Our target is a polymerase beta nucleotidyltransferase domain-containing protein from Rhodopila globiformis, possibly just one domain of it: MGSSAELLQRFRRDAERLYPVRLDRAILFGSRARGDAREDSDWDIALFIADFDRGRESRPLNFLCADYRLRGLKVSAIGLPTNRHGVDPGLLKHIDHDGVSL

Our starting binder is an antibody Fv: VH: QVQLLESGAVLARPGTSVKISCKASGFTITSHMMHWVKQRPGQGLEWIGGNNLKNGKVMYDPKFQGRVTITADTSTSTVFMELSSLRSEDTAVYYCARETYARFAYWGQGTLVTVSS VL: DIQMTQSPSSLSASVGDRVTITCKASQDRRYLFSWYQQKPEKAPKSLIYYLEDLADGVPSRFSGSGSGTDYTLTISSLQPEDFATYYCLQPGPETVTFGGGTKVEIK

Predicted complex (target, then binder):
Amino acid sequence: MGSSAELLQRFRRDAERLYPVRLDRAILFGSRARGDAREDSDWDIALFIADFDRGRESRPLNFLCADYRLRGLKVSAIGLPTNRHGVDPGLLKHIDHDGVSL
Amino acid sequence: QVQLLESGAVLARPGTSVKISCKASGFTITSHMMHWVKQRPGQGLEWIGGNNLKNGKVMYDPKFQGRVTITADTSTSTVFMELSSLRSEDTAVYYCARETYARFAYWGQGTLVTVSS
Amino acid sequence: DIQMTQSPSSLSASVGDRVTITCKASQDRRYLFSWYQQKPEKAPKSLIYYLEDLADGVPSRFSGSGSGTDYTLTISSLQPEDFATYYCLQPGPETVTFGGGTKVEIK
């Protein structure tokens, strides 16, 4: 098992392979980004993906997260359209306020 | 409508090079991963490589690394594959394909390359 | 990268038969798994993607499934237009891997 930084970078590369050309940004947010996380806190990640289709494309992402949880990194990732259309404003505020690029 | 139109059949001698084109219409080639696939007569499909024009990365199957170069010209919406040091086993049909939703959704008609002995 | 074994390499079946084609992949990347149909002298045609989703225009007699290392394409009731060669595909981290193909012949 690698360090959290190594696992996060590996997660970033795996996400890029899921959504090639289309993954624009990966943003760590929430308590891990703020630095006030507990040991058991999730790693909250927002993936901005061009033309993301939640109905068709969430299953691959959810499976990737489950794989990383088995590796010891509690990833909680969500795919979002790059143009932010239809995204909950409260969620966007948290990402914009706390977010750190991976 | 999406179309991929490949260049015409090629007869080549061993030790030379061939460059195949794949002209795309109906989409922006920087918005999709573009791939090349080999099929020898009577044989299965073999992936050669794929081009991510957004970040400039090209992936190659190790079997072809060093002999193949995948490039593109965005102004003409054309992807190219050049294969050097041709051998008889390079006789095959070469397809270009566009990846969408983790599948090769659109394919060119194929380019037959024949390497004469 | 991905090691892939597709079986059988060929089979003969009658119209109406249930046909099952299997790919074993060395990694569980199940939601990147796809299937292709190829008829003689034609480019391959996308059949199934994201493990189990039918491509546009593909009849519902085709289905895909799998988990772990084992993936299956099923044709529930074989039709004359289904004789073709079928290929699985799974993208890996650095490469893309096709199965070796299964030729389906109608008796």
């Amino acid at each position: 098992m690698g360090s959290s930084a190594e696992l996060l970078q590996r997660f970033r590369r795996d996400a890029e392979r899921l959504y090639p050309v289309r993954l624009d940004r990966a943003i760590l947010f929430g308590s891990r980004a703020r630095g006030d996380a507990r040991e058991d806190s999730d790693w909250d990640i927002a993936l901005f993906i061009a033309d993301f289709d939640r109905g068709r494309e969430s299953r691959p992402l959810n499976f990737l997260c489950a794989d990383y949880r088995l590796r010891g990194l509690k990833v909680s990732a969500i795919g979002l359209p790059t143009n932010r259309h239809g995204v909950d404003p409260g969620l966007l505020k948290h990402i914009d306020h706390d977010g750190v690029s991976l | 409508q999406v179309q991929l139109l490949e260049s015409g059949a090629v007869l080549a001698r061993p030790g030379t090079s061939v460059k195949i084109s794949c002209k795309a219409s109906g989409f922006t080639i920087t918005s999709h991963m573009m791939h090349w696939v080999k099929q020898r007569p009577g044989q299965g499909l073999e992936w050669i490589g794929g081009n991510n024009l957004k970040n400039g990365k090209v992936m190659y199957d190790p079997k072809f690394q060093g002999r193949v170069t995948i490039t593109a010209d965005t102004s003409t919406s054309t992807v190219f594959m050049e294969l050097s040091s041709l051998r008889s086993e390079d006789t095959a049909v070469y397809y270009c394909a566009r990846e969408t939703y983790a599948r090769f959704a659109y394919w060119g008609q194929g380019t037959l390359v024949t390497v004469s002995s | 990268d991905i090691q892939m074994t597709q079986s059988p390499s060929s089979l003969s079946a009658s119209v109406g038969d249930r046909v099952t084609i299997t790919c074993k992949a060395s990694q569980d990347r199940r939601y990147l798994f796809s299937w292709y149909q190829q008829k003689p002298e034609k480019a391959p045609k996308s059949l199934i993607y994201y493990l189990e989703d039918l491509a546009d225009g593909v009849p519902s007699r085709f289905s895909g499934s799998g988990s772990g290392t084992d993936y299956t394409l099923t044709i529930s009731s074989l039709q004359p237009e289904d004789f073709a060669t079928y290929y699985c595909l799974q993208p890996g981290p650095e490469t893309v891997t096709f199965g070796g193909g299964t030729k389906v012949e109608i008796k």

We number residues sequentially along each chain, not by an antibody scheme. Every structure and every change in binding here is predicted, not measured.

Let's look at the site, which combines helical surfaces with a loop. The light chain lies against target L18, P60 and F63, while light-chain E52 and D53 pair with target R59. Heavy-chain N52 and K54 meet the loop at target V21, and heavy-chain E99 forms a salt bridge with target R17. Each mutant is built on, and compared with, the best design so far, which we call the incumbent.

## Heavy-chain Y101E

We begin with heavy-chain Y101E, which is predicted to be deleterious. The tyrosine rests against target R56 and E57. Glutamate gives up that packing and puts a negative charge beside E57, so lost surface and repulsion probably both contribute. We keep the starting design.

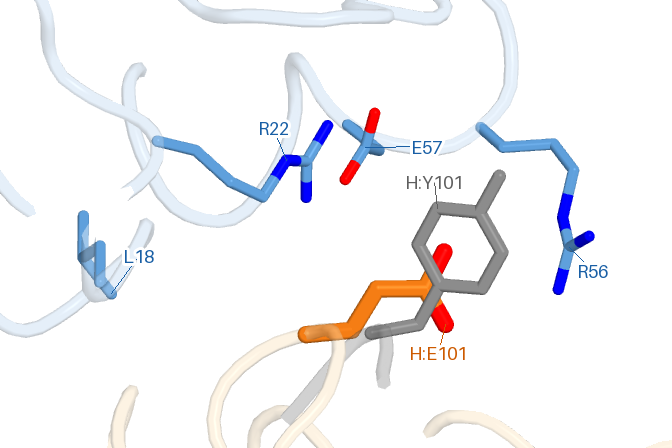
Heavy-chain Y101E near target R56 and E57, with the old side chain gray, the new one orange and target residues blue. Here and below, any dashes link polar atoms that lie close in one sampled model; a bond that most other predictions lack is treated as absent in the text.

## Heavy-chain Y101M

At the same position, heavy-chain Y101M is predicted to be neutral. Methionine lies against target R56 and E57 as tyrosine does, suggesting that a large uncharged side chain can serve here without a ring. The incumbent stays.

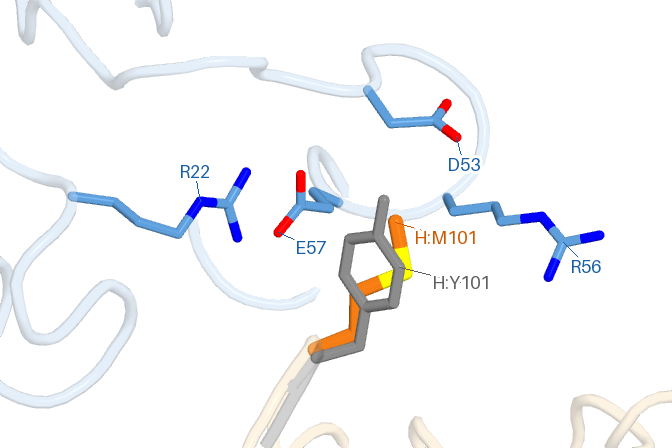
Heavy-chain Y101M beside target R22, D53, R56 and E57.

## Heavy-chain T28N and N55K, light-chain Y31I and E94T

This mutant combines heavy-chain T28N and N55K with light-chain Y31I and E94T, and it is predicted to bind more tightly. Heavy-chain N55 only grazes target E16, whereas lysine hydrogen-bonds to the backbone of target L23. Light-chain I31 keeps the tyrosine's contacts with target P60 and F63 but leaves R59. The other two positions make no lasting contact before or after.

Nearby, heavy-chain N52 gains a hydrogen bond to the target P20 backbone and light-chain R30 pairs with target D67, although heavy-chain K54 loses its bonds to target V21 and D24. We cannot credit any one mutation, and all four go forward.

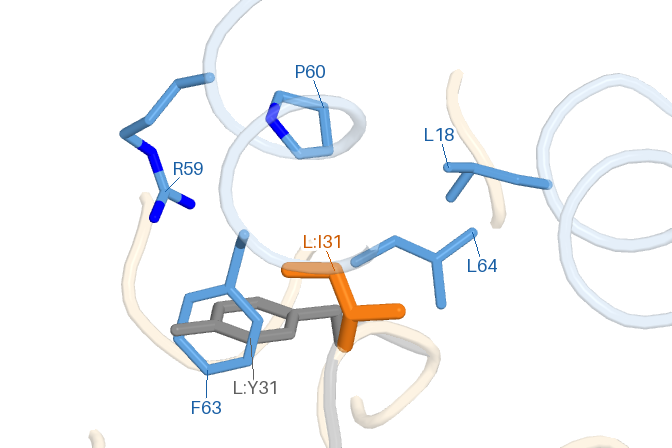
Light-chain Y31I near target R59, P60 and F63, with the old binder overlaid on the new pose.

## Light-chain Y50F

Light-chain Y50F is expected to reduce affinity greatly. Both rings touch target L18 and P60, and both residues hydrogen-bond through their backbone to target R59, so local contacts do not explain why the hydroxyl matters. Farther away, heavy-chain N52 and K55 lose their bonds to the target loop, perhaps because the whole antibody shifts. We retain tyrosine.

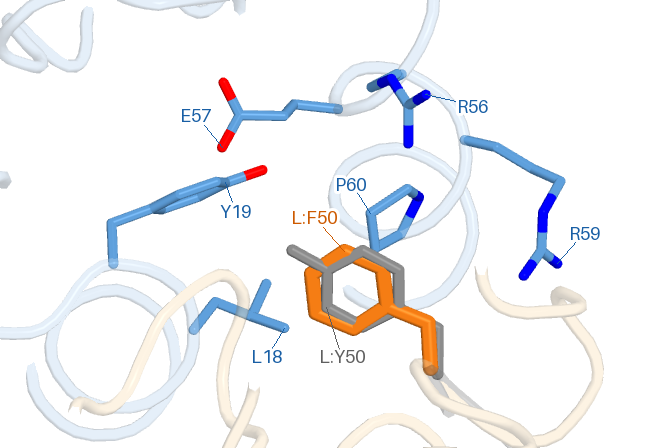
Light-chain Y50F among target L18, E57, R59 and P60.

## Light-chain R29Y

Next comes light-chain R29Y, which is predicted to be harmless, though no improvement. Arginine forms a salt bridge with target D14. Tyrosine hydrogen-bonds to that aspartate instead and leans on target R17, plausibly an even trade. The incumbent keeps its arginine.

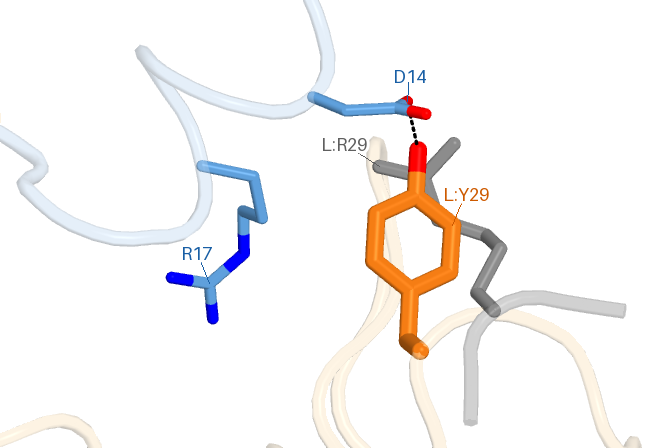
Light-chain R29Y with target D14 and R17.

## Heavy-chain S31I and K55L, light-chain I31M and P91T

For heavy-chain S31I and K55L together with light-chain I31M and P91T, the predicted effect is strongly negative. In the incumbent, heavy-chain S31 brushes target V21, heavy-chain K55 bonds to the target L23 backbone, light-chain I31 covers target P60 and F63, and light-chain P91 meets target R17. The mutant cannot be placed reliably on the target, so we cannot describe new contacts or assign blame. None of these mutations is kept.

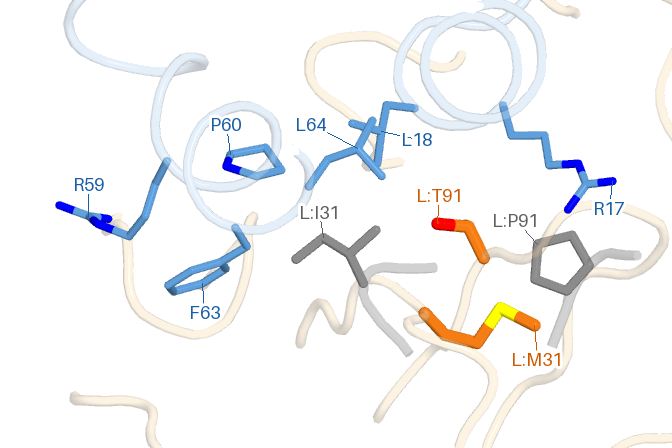
Light-chain I31M and P91T with target R17, L18, P60 and F63.

## Heavy-chain K55L

Taken alone, heavy-chain K55L is predicted to be harmful. Leucine has no amino group to offer the backbone of target L23, and it finds no stable contact in exchange. Heavy-chain N52 also loses its bond to target P20, although heavy-chain K54 gains one to the target V21 backbone. The loop seems to favor a hydrogen-bond donor here, and lysine stays.

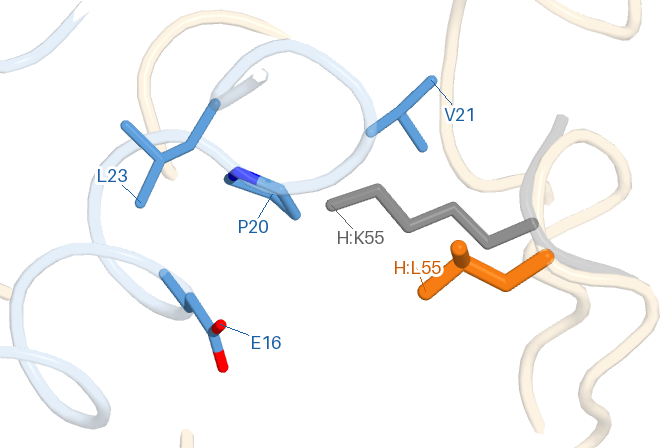
Heavy-chain K55L near target E16, P20, V21 and L23.

## Light-chain D53N

With light-chain D53N, the antibody is predicted to bind more weakly. The side chain keeps its shape but loses its charge, and the salt bridge with target R59 becomes a hydrogen bond. Some neighboring packing on target F63 disappears too, as does the bond from heavy-chain K55 to target L23. Charge pairing probably matters here, and we keep aspartate.

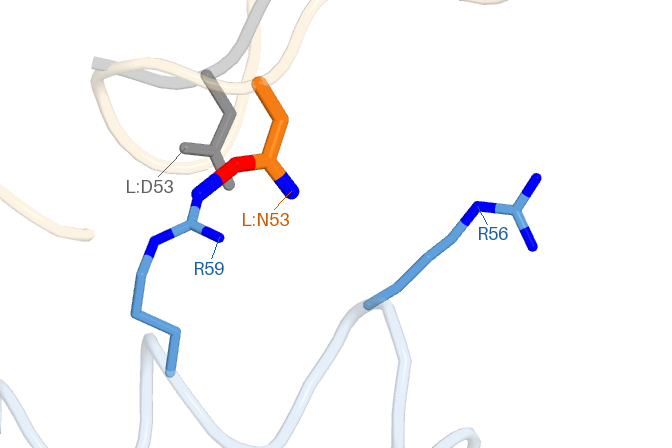
Light-chain D53N beside target R56 and R59.

## Heavy-chain T100Q

Now consider heavy-chain T100Q, which is expected to enhance affinity. Neither threonine nor glutamine holds a steady contact with the target. Elsewhere, light-chain R30 gains packing against target D67, while light-chain L51 leaves target F63. An indirect effect on the CDR-H3 loop is possible, but the contacts give no clear explanation. This mutant becomes the incumbent.

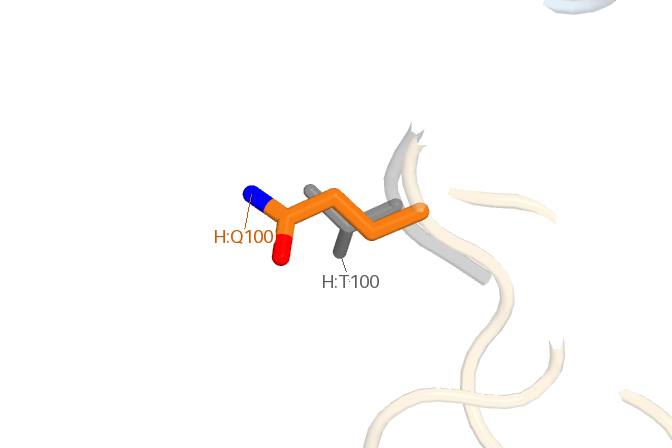
Heavy-chain T100Q, with no target residue near enough to draw.

## Heavy-chain H32Y

The predicted effect of heavy-chain H32Y is negative. Histidine and tyrosine alike only skim target V21, so the larger ring adds no contact. Meanwhile, heavy-chain N52 loses its bond to target P20 and light-chain R30 its packing against target D67, which may reflect a nudge from the extra bulk. Histidine remains.

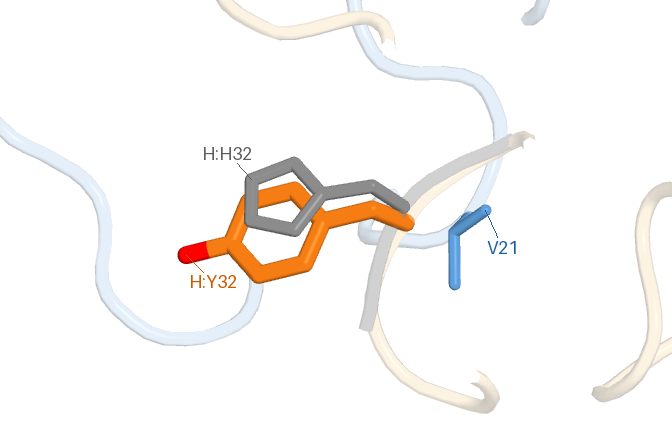
Heavy-chain H32Y next to target V21.

## Light-chain I31L

Light-chain I31L is predicted to be highly deleterious. Leucine preserves the contacts with target P60 and F63 and even adds L64. Across the interface, however, heavy-chain N52 and K55 lose their bonds to the target loop. Moving the side chain's branch point may change how the antibody sits, so added local contact need not help. We stay with isoleucine.

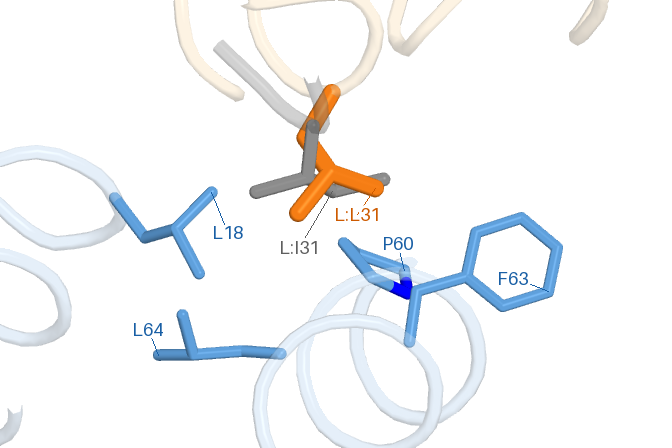
Light-chain I31L among target L18, P60, F63 and L64.

## Light-chain Y49Q

In the framework, light-chain Y49Q is predicted to be beneficial. The incumbent's tyrosine hydrogen-bonds to target R56, while glutamine has no stable partner on the target. Heavy-chain Y101 also leaves R56, gaining packing against target Y19 and P60 and a hydrogen bond to target E57. Heavy-chain K55 releases target L23, and light-chain D28 escapes the like charge of target D67. Letting go of R56 may allow a better overall fit. We carry this mutation forward.

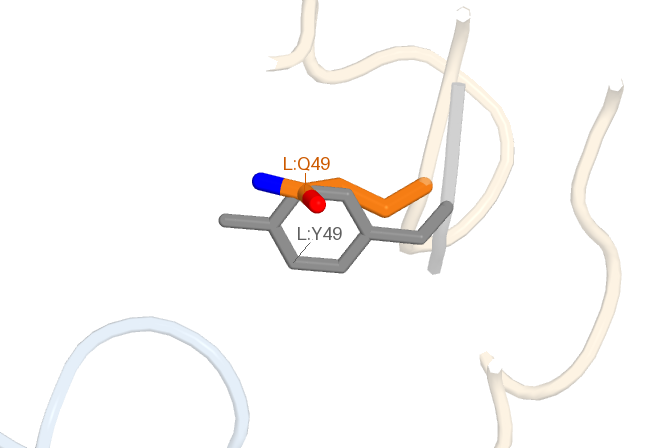
Light-chain Y49Q, with the old binder overlaid on the new pose and no target residue close enough to show.

## Heavy-chain V58I

Heavy-chain V58I is expected to leave affinity about the same. Neither side chain engages the target consistently, so the extra carbon presumably has little to act on. The incumbent is unchanged.

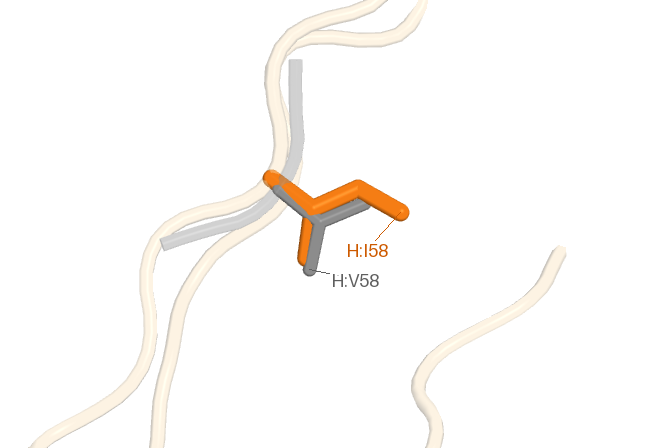
Heavy-chain V58I, with no target residue within drawing range.

## Heavy-chain N52D

The heavy-chain N52D mutant is predicted to bind far more weakly. Asparagine hydrogen-bonds to the backbone of target P20. A proline backbone offers only a carbonyl acceptor, and charged aspartate cannot donate to it, which probably explains why the new residue merely grazes target V21. Heavy-chain K55, which by now also bonds to P20, loses its hold too. New contacts, including heavy-chain M33 against target V21, apparently do not compensate. We keep asparagine.

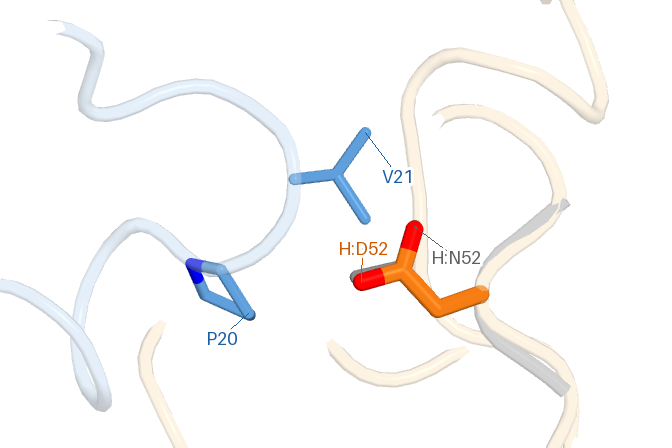
Heavy-chain N52D beside target P20 and V21.

## Heavy-chain T30S, light-chain I31P, Y50L and D53F

Combining heavy-chain T30S with light-chain I31P, Y50L and D53F is expected to reduce affinity sharply. Heavy-chain S30 still just brushes target V21, light-chain P31 still meets target F63, L64 and D67, and light-chain L50 still touches target P60 and F63. Light-chain F53 retains contact with target F63 but forfeits the salt bridge to target R59. That loss echoes light-chain D53N, although we cannot separate it from the other changes. The incumbent stands.

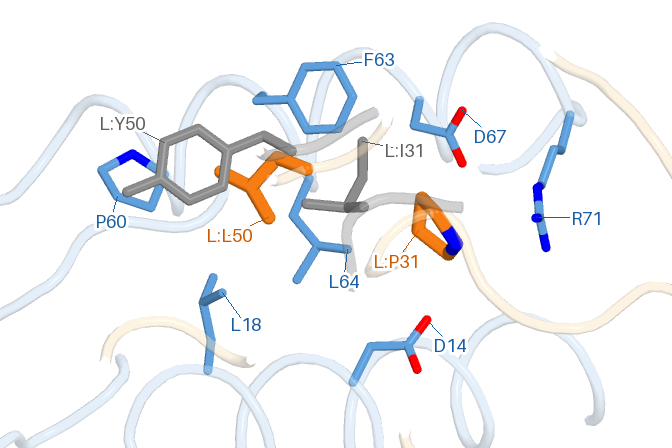
Light-chain I31P and Y50L near target P60, F63, L64 and D67.

## What this target wants

Our best design is the incumbent reached with light-chain Y49Q: VH: QVQLLESGAVLARPGTSVKISCKASGFNITSHMMHWVKQRPGQGLEWIGGNNLKKGKVMYDPKFQGRVTITADTSTSTVFMELSSLRSEDTAVYYCAREQYARFAYWGQGTLVTVSS VL: DIQMTQSPSSLSASVGDRVTITCKASQDRRILFSWYQQKPEKAPKSLIQYLEDLADGVPSRFSGSGSGTDYTLTISSLQPEDFATYYCLQPGPTTVTFGGGTKVEIK

It carries heavy-chain T28N, N55K and T100Q with light-chain Y31I, Y49Q and E94T. It is predicted to bind much more tightly than the starting design, and its interface is modeled with confidence.

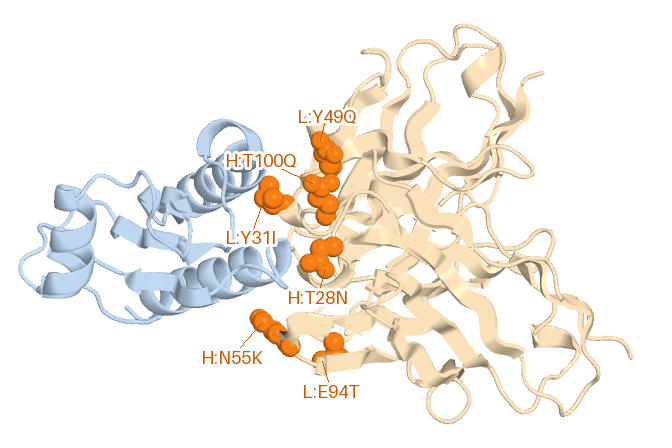
The final complex, with the target pale blue, the binder pale orange and side chains that differ from the start as orange spheres.

So what do the predictions favor? At the target loop around P20, they favor hydrogen-bond donors, namely heavy-chain N52 and K55. On the helical patch around target P60 and F63, they favor particular shapes, with isoleucine at light-chain 31 and tyrosine at light-chain 50. Heavy-chain 101 suits a large uncharged residue. Glutamine is preferred at heavy-chain 100 and light-chain 49, apparently for indirect reasons.

Around these positions, the model pairs opposite charges: light-chain D53 with target R59, light-chain D28 with target R10 and R71, light-chain R30 with target D67, and heavy-chain E99 with target R17. Of those, only light-chain D53 is tested directly. Facing target D14, light-chain 29 accepts arginine or tyrosine.

The predictions argue against acids at heavy-chain 52 and 101, leucine at heavy-chain 55, tyrosine at heavy-chain 32 and loss of the charge at light-chain 53. They also favor leaving light-chain I31 and Y50 as they are, since even leucine and phenylalanine, their close relatives, are expected to cost a great deal of affinity.